# Nanobody Design Review: Ester Cyclase from Chitinophagaceae

The target is an ester cyclase from Chitinophagaceae; the sequence may be one domain of it.

Target sequence: MDTILEKNKAIVKRFNYEVIQGKNAQAFDEIVHAQFVNHSVPAGAGNAGKDGVLQFLQLMWQVFPDLNVTINMQIAEDDLVMTYKTFQGTHKGTYMGIEPTNKSVSFSTIDIIRLNDDQAIEHWSIRDNSALWQQLTQNK

Starting nanobody, the first reference: QVQLVESGGGLVQPGGRLRLSCAASGFGDNVEAMQWYRQSPGTERELVAAILIRGGSTDYGDSVKGRFTISRDNAKTTVYLEMNSLKPEDTATYYCSAELNFLPYWGRGTQVTVSS

Backbone model:
Amino acid sequence: MDTILEKNKAIVKRFNYEVIQGKNAQAFDEIVHAQFVNHSVPAGAGNAGKDGVLQFLQLMWQVFPDLNVTINMQIAEDDLVMTYKTFQGTHKGTYMGIEPTNKSVSFSTIDIIRLNDDQAIEHWSIRDNSALWQQLTQNK
Amino acid sequence: QVQLVESGGGLVQPGGRLRLSCAASGFGDNVEAMQWYRQSPGTERELVAAILIRGGSTDYGDSVKGRFTISRDNAKTTVYLEMNSLKPEDTATYYCSAELNFLPYWGRGTQVTVSS
């Protein structure tokens, strides 16, 4: 039980460091289940599957090409891992209608991942866009 | 399916005013920000106004500051653009956009023509 929970946490850590931060396409293909569903994408909005995760990451990398991840906390139970993390990056692409500011910014997310067969199969998230907006628009 | 529907465009004389509306449906609670953009023939699409859906913070393009106001109807996912002191230079197709997970979604646009 504890071994499974630590293994699941390690898989999610690998996704954050090797895929999100490191842009490792092979790691993405190994970690993300073919039947993946992102519950933060409404059914009618488009690609909630594995290809949609890649699209989301590519868009995020365009906005923050130097994205860095700090994991603040992880909690695991059953087949779920919750990760509280802070992103840091330089604002190089338009986001929320705000054109590139070149400011260094920091913002937090909480992400819940369900694992199946050592792969991420479901995702829920909350992102602190208010804090990000304030940093991007302060002293304009 | 997600949908953005603009309305309120038309022909107006210089110094006049218009109110644009954009009704967003199918996004649920997932919309991060909404914007108004405009485009004249032969030009790039330009930001007019943006609003952060949670908290209501706003930002404006320099050419419209003090003349245009973006706002939101909390009861419905509708944003508005109040356009005052309109100039011939404001003539453009106005597009509503909504942003979700770094992906912008666009309406079909509404024409605003400012002419004598």

Structures and outcomes alike are computed, not measured: each binding effect is a prediction, scored from an interface that a model generated. Residues are numbered sequentially along each chain, not by an antibody scheme.

## 1. Positions 50 and 102

The first design combines p.Ala50Gly in CDR2 with p.Phe102Leu in CDR3. The modelled interaction gets much weaker, and the reference stands. In the reference, binder Phe102 fills a greasy pocket formed by target Phe56, Leu59, Met60, Val63, Phe64 and Tyr95. Leu102 keeps only Phe56, Met60 and Tyr95, probably because it is smaller and not aromatic. Position 50 makes only slight contact either way, and the pair leaves the two effects unseparated.

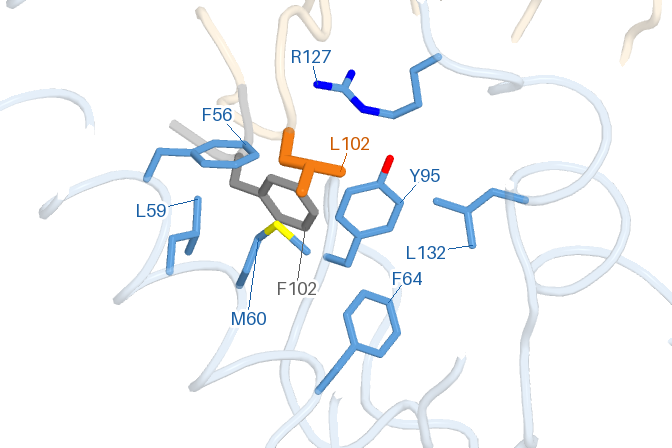
Close-up of p.Phe102Leu with target Phe56, Leu59, Met60 and Tyr95; the old side chain is gray, the new one orange and the target's residues blue. Here and below, any dashes link polar atoms that lie close in one sampled model; the text counts only contacts that most of the models share.

## 2. Positions 102 and 105

Two CDR3 edits come together here: p.Phe102Asp and p.Tyr105Lys. Again the modelled interaction gets much weaker, so neither is carried forward. The reference has Phe102 in the greasy pocket and Tyr105 hydrogen-bonded to the backbone of target Ala45. The model places neither new side chain reliably, so their contacts can't be read. A likely factor is that Asp102 brings a negative charge to a largely nonpolar pocket.

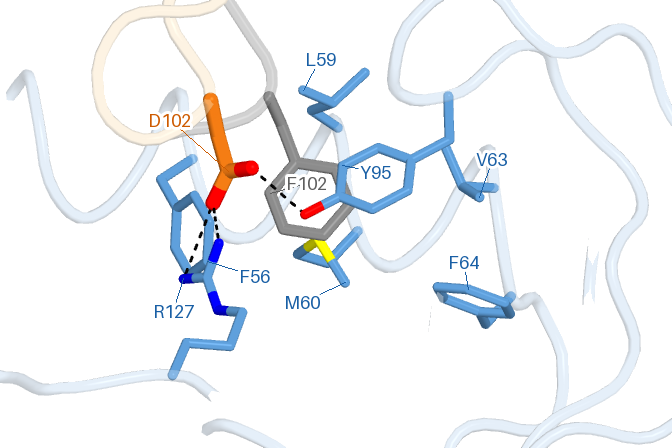
Close-up of p.Phe102Asp with target Phe56, Leu59, Met60, Val63, Phe64 and Tyr95.

## 3. Positions 54, 57 and 102

This design carries p.Arg54Phe and p.Ser57Gln in CDR2, plus p.Phe102Leu in CDR3. The modelled interaction gets weaker; the reference is unchanged. Leu102 holds on to target Phe56, Leu59, Met60 and Tyr95 but loses Val63 and Phe64, consistent with its smaller size. Gln57 still rests against target Trp133, as Ser57 does, while Phe54 finds no steady partner. Binder Glu32 also loses its hydrogen bond to target Tyr95. The share of each edit is unknown.

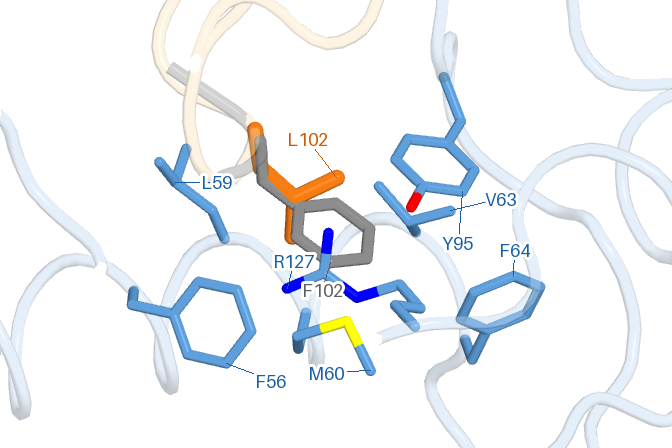
Close-up of p.Phe102Leu with target Phe56, Leu59, Met60, Val63, Phe64 and Tyr95.

## 4. Positions 52 and 54

With p.Leu52Ile and p.Arg54Leu, both in CDR2, the modelled interaction gets much weaker and the reference stays. Leu52 spans target Asn129, Ser130 and Trp133; Ile52 keeps only Trp133. Residue 54 has little contact before the edit and none that is steady after it. The whole pose also shifts, costing binder Asn30 its contact with target Pro42. Since Ile and Leu are equally greasy, the difference may lie in side-chain shape, though the shift blurs any local reading.

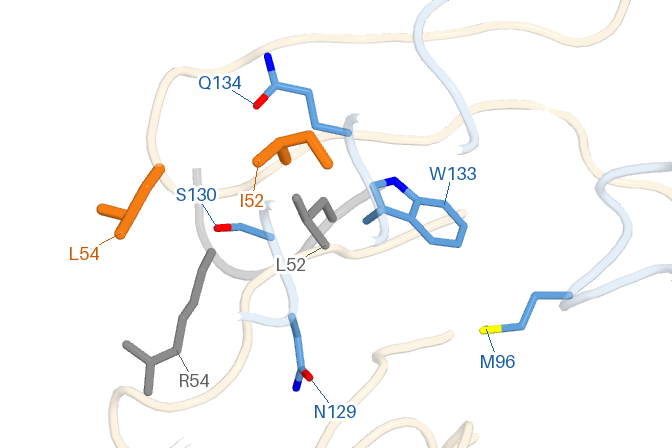
Close-up of p.Leu52Ile and p.Arg54Leu with target Asn129, Ser130 and Trp133.

## 5. Positions 26, 33 and 35

Three CDR1 edits are made at once: p.Gly26Lys, p.Ala33Lys and p.Gln35Asn. The result is a much weaker modelled interaction, and none is kept. In the reference, Ala33 sits against target Met96, and Gln35 against Met96 and Gly97. The new side chains have no reliable placement, so no contact can be blamed. One plausible problem is bulk and positive charge at position 33, where a small residue had faced Met96.

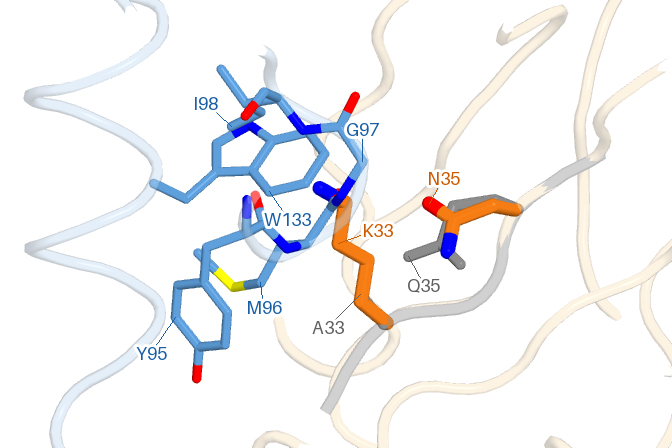
Close-up of p.Ala33Lys and p.Gln35Asn, laid onto the earlier design's pose, with target Met96 and Gly97.

## 6. Positions 100, 101 and 102

Three neighbors in CDR3 change: p.Leu100Ile, p.Asn101Asp and p.Phe102Thr. The modelled interaction gets weaker, leaving the reference in place. There are real gains: Asp101 forms a salt bridge with target Arg127 and a hydrogen bond to Asn38, and Thr102 hydrogen-bonds to Tyr95 and Arg127. Yet Thr102 no longer reaches Val63 or Phe64. The new polar contacts apparently don't repay the loss of a large aromatic, though the edits can't be separated.

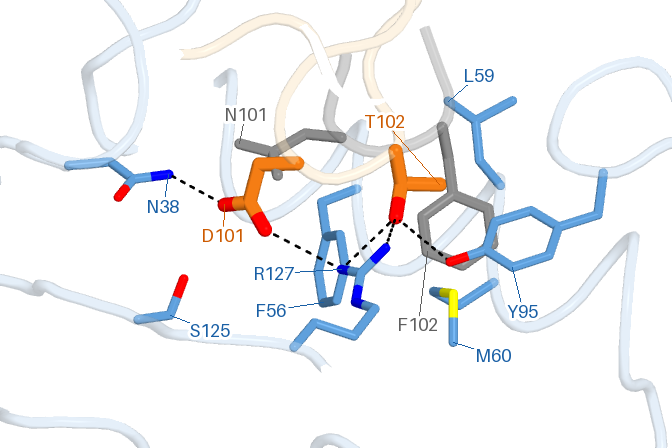
Close-up of p.Asn101Asp and p.Phe102Thr with target Asn38, Phe56, Tyr95 and Arg127.

## 7. Positions 52, 57 and 99

Here p.Leu52Asp and p.Ser57Gly in CDR2 join p.Glu99Phe in CDR3. The modelled interaction gets weaker, and the reference holds. Asp52 gains a hydrogen bond to target Ser130 but loses Asn129, and Gly57, without a side chain, hardly meets Trp133. Phe99 packs against target Tyr95 and Met96, but it cannot replace the hydrogen bond from Glu99 to the Met96 backbone. That lost polar contact may matter, alongside the CDR2 changes.

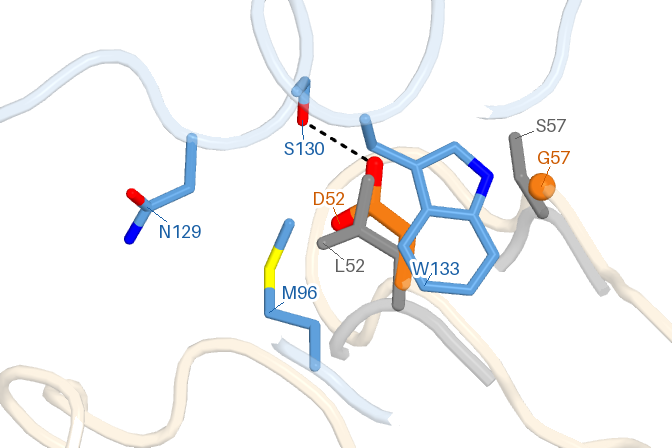
Close-up of p.Leu52Asp and p.Ser57Gly with target Asn129, Ser130 and Trp133.

## 8. Positions 99, 101 and 103

All three edits fall in CDR3: p.Glu99Phe, p.Asn101Ile and p.Leu103Phe. The modelled interaction gets weaker; nothing is carried forward. Packing actually spreads, with Ile101 touching target Ser40, Phe56 and Arg127, and Phe103 covering Gln55, Phe56 and Leu59. What disappears is polar: Glu99's bond to the Met96 backbone and Asn101's to Arg127. Nonpolar side chains can't make those bonds, which may be why broader packing doesn't help.

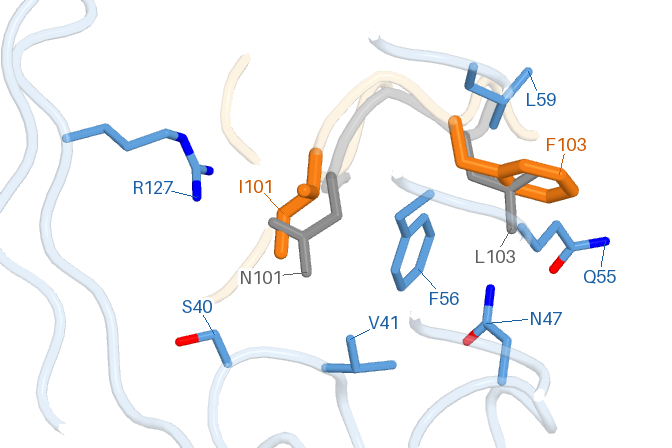
Close-up of p.Asn101Ile and p.Leu103Phe with target Ser40, Gln55, Phe56, Leu59 and Arg127.

## 9. Positions 57, 59 and 102

The edits are p.Ser57Leu and p.Asp59Gln in CDR2, with p.Phe102Leu in CDR3. The modelled interaction gets much weaker, so the reference remains. Leu57 adds target Ser130 and Gln134 to its Trp133 contact. Gln59, being uncharged, cannot keep Asp59's salt bridge with target Lys140, and Leu102 gives up Val63 and Phe64. Both losses are plausible contributors, but this design doesn't divide them.

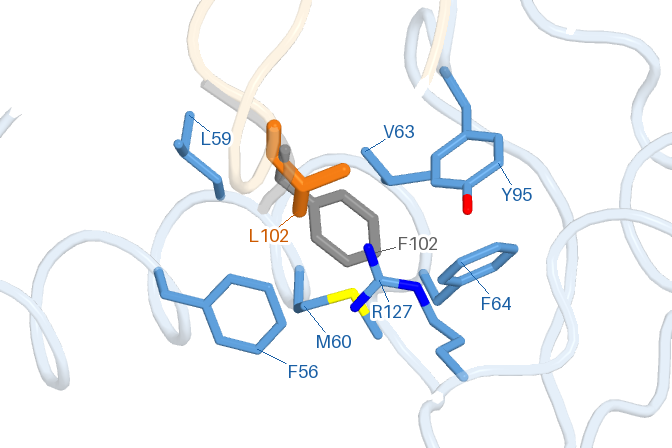
Close-up of p.Phe102Leu with target Phe56, Leu59, Met60, Val63, Phe64 and Tyr95.

## 10. Positions 33 and 103

This design pairs p.Ala33Val in CDR1 with p.Leu103His in CDR3. The modelled interaction gets weaker, and the reference stays put. Val33 keeps target Met96 and adds Trp133, while His103 still rests on Leu59, as Leu103 does. The one recorded loss is between binder Gln35 and Met96. These contacts don't really explain the decline.

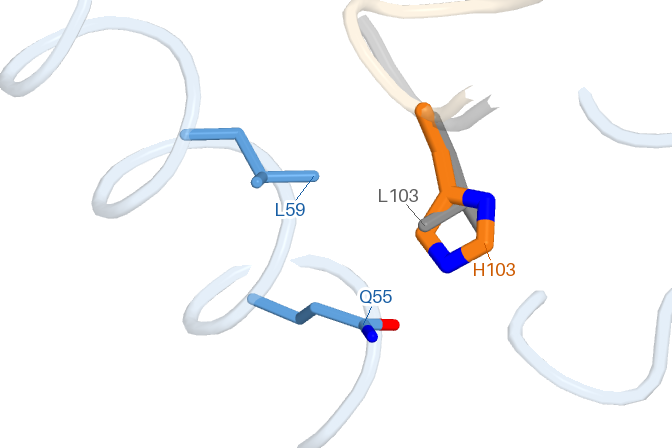
Close-up of p.Leu103His with target Gln55 and Leu59.

## 11. Positions 30 and 101

Next come p.Asn30Phe in CDR1 and p.Asn101Gln in CDR3. The modelled interaction gets stronger, and both edits enter the new reference. Phe30 extends Asn30's contact with target Pro42 to Ser40 and Val41, as a larger aromatic plausibly would. Gln101 trades the hydrogen bond to Arg127 for one to Asn38, keeps Phe56 and adds Val41. Binder Tyr105 also gains a hydrogen bond to target Asn47. Which edit contributes more is unresolved.

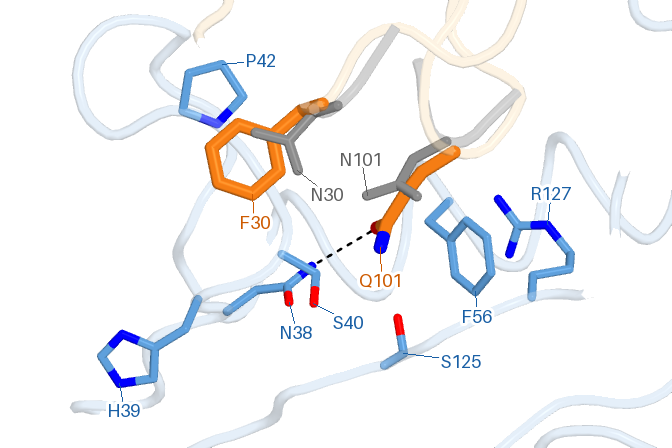
Close-up of p.Asn30Phe and p.Asn101Gln with target Asn38, Ser40, Pro42 and Phe56.

## 12. Positions 27, 32 and 102

Against the updated reference, this design has p.Phe27Tyr and p.Glu32Asp in CDR1 and p.Phe102Met in CDR3. The modelled interaction gets much weaker, and none is retained. Asp32 keeps the salt bridge with target Arg127 but swaps Tyr95 for Asn129 as a hydrogen-bond partner. Met102 loses Leu59 and Phe64; greasy but not aromatic, it may fill the pocket less well. Tyr27 touches Pro42 as lightly as Phe27 did.

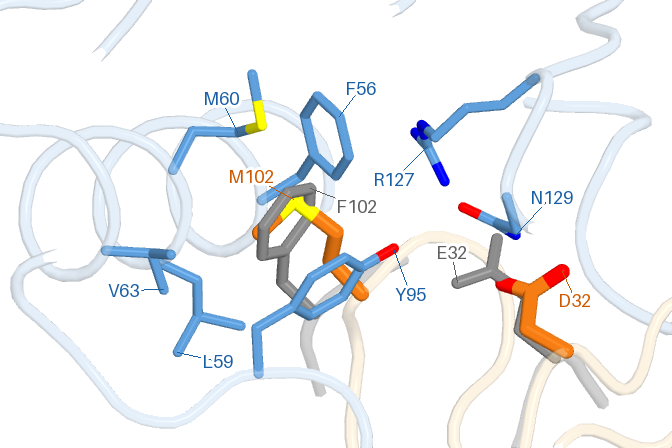
Close-up of p.Glu32Asp and p.Phe102Met with target Phe56, Met60, Tyr95, Arg127 and Asn129.

## 13. Positions 27 and 99

The pair is p.Phe27Met in CDR1 and p.Glu99Met in CDR3. The modelled interaction gets much weaker, and the reference is kept. Met99 packs on target Tyr95 and Met96 but lacks the carboxylate with which Glu99 bonds to the Met96 backbone, a likely cost. Glu32 loses its hydrogen bond to Tyr95 as well. Met27 meets Pro42 only lightly, like Phe27.

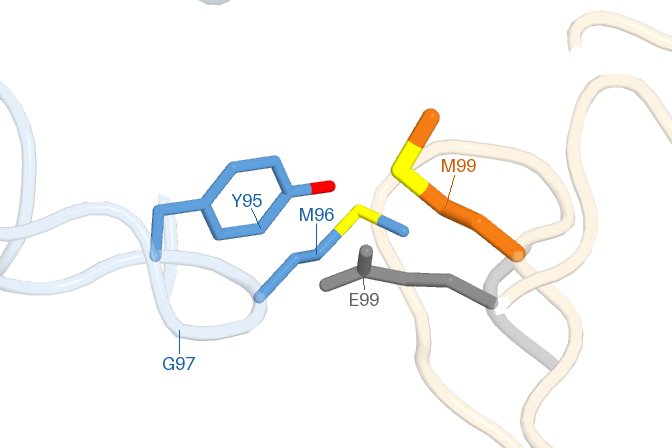
Close-up of p.Glu99Met with target Tyr95, Met96 and Gly97.

## 14. Positions 52, 57 and 100

This design brings together p.Leu52Val and p.Ser57Ala in CDR2 and p.Leu100Tyr in CDR3. The modelled interaction gets much weaker; the reference is unchanged. Val52, a shorter side chain, loses target Asn129 and Ser130, though it touches Met96 and Trp133. Ala57 keeps Trp133, and Tyr100 exchanges Pro42 for Ser40. Elsewhere, Glu32's salt bridge with Arg127 breaks, a probable cost that can't be traced to one edit.

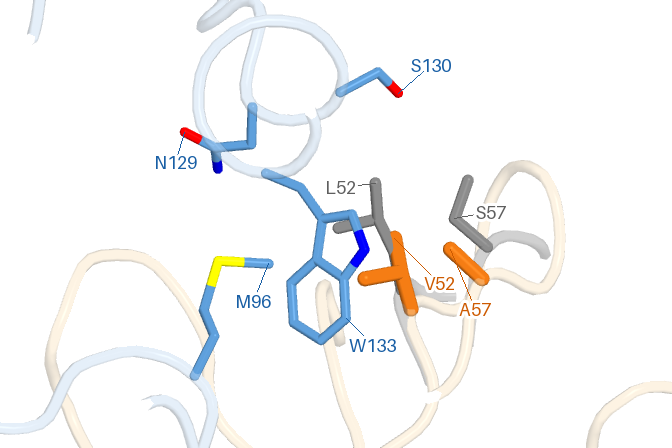
Close-up of p.Leu52Val and p.Ser57Ala with target Met96, Asn129, Ser130 and Trp133.

## 15. Positions 31, 33 and 103

The edits are p.Val31Ile and p.Ala33Ser in CDR1, and p.Leu103Val in CDR3. The modelled interaction gets stronger, and all three join the reference. Ser33 stays against target Met96, Ile31 has no steady target contact, and Val103 keeps Leu59 while letting go of Gln55. Nothing in these contacts accounts for the gain. They show only that the small residues at 33 and 103 preserve the main packing.

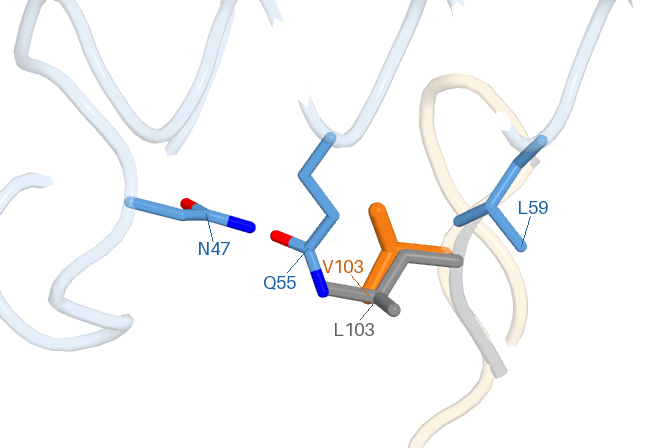
Close-up of p.Leu103Val with target Gln55 and Leu59.

## 16. Positions 100 and 104

Two CDR3 edits, p.Leu100Val and p.Pro104Lys, are added to that reference. The modelled interaction gets stronger, and both are kept. Val100 holds target Val41 but releases Pro42, which binder Phe27 now covers. Lys104 only grazes Gly97, and Gln35 loses a hydrogen bond to the Met96 backbone. The contacts leave the improvement largely unexplained.

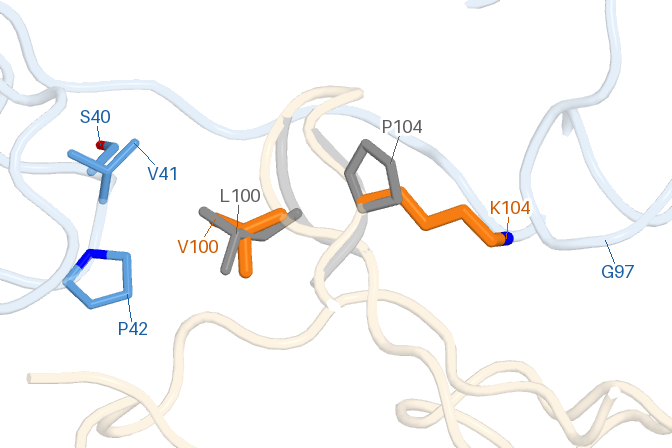
Close-up of p.Leu100Val and p.Pro104Lys with target Val41, Pro42 and Gly97.

## The overall best design

Design 16 is the overall best, with a much stronger modelled interaction than the starting nanobody. It combines the edits of designs 11, 15 and 16.

Final sequence: QVQLVESGGGLVQPGGRLRLSCAASGFGDFIESMQWYRQSPGTERELVAAILIRGGSTDYGDSVKGRFTISRDNAKTTVYLEMNSLKPEDTATYYCSAEVQFVKYWGRGTQVTVSS

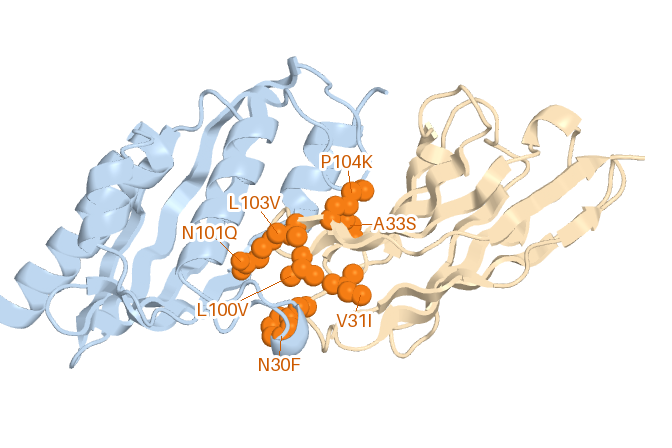
The whole final complex, with the target pale blue, the binder pale orange and the side chains that differ from the start shown as orange spheres.

## What this target wants from a binder

The predictions favor a large aromatic at binder position 102, buried among target Phe56, Leu59, Met60, Val63, Phe64 and Tyr95. Leu, Met, Thr and Asp all appear in weaker designs, though always with other edits. Leu52 looks similarly worth keeping against Asn129, Ser130 and Trp133: Ile, Val and Asp each lose part of that contact.

Around this core, the predictions favor acids with defined partners: Glu32 for Arg127 and Tyr95, Asp59 for Lys140, and Glu99 for the Met96 backbone. Replacing Glu99 with Phe or Met adds packing but accompanies weaker predictions each time.

At position 101, Gln appears in a stronger design, Asp and Ile in weaker ones; a neutral polar side chain reaching Asn38 and Phe56 seems suitable. Phe30 offers useful aromatic cover for Ser40, Val41 and Pro42. Position 33 seems to prefer something small, with Ser favored over Val or Lys. Val is the favored choice so far at 100 and 103, but the contacts don't say why.

The changes to avoid first are shrinking or charging residue 102, trimming Leu52, and trading the acids' polar bonds for grease. Because every design combines edits, these remain predicted preferences, and testing single edits would sharpen them.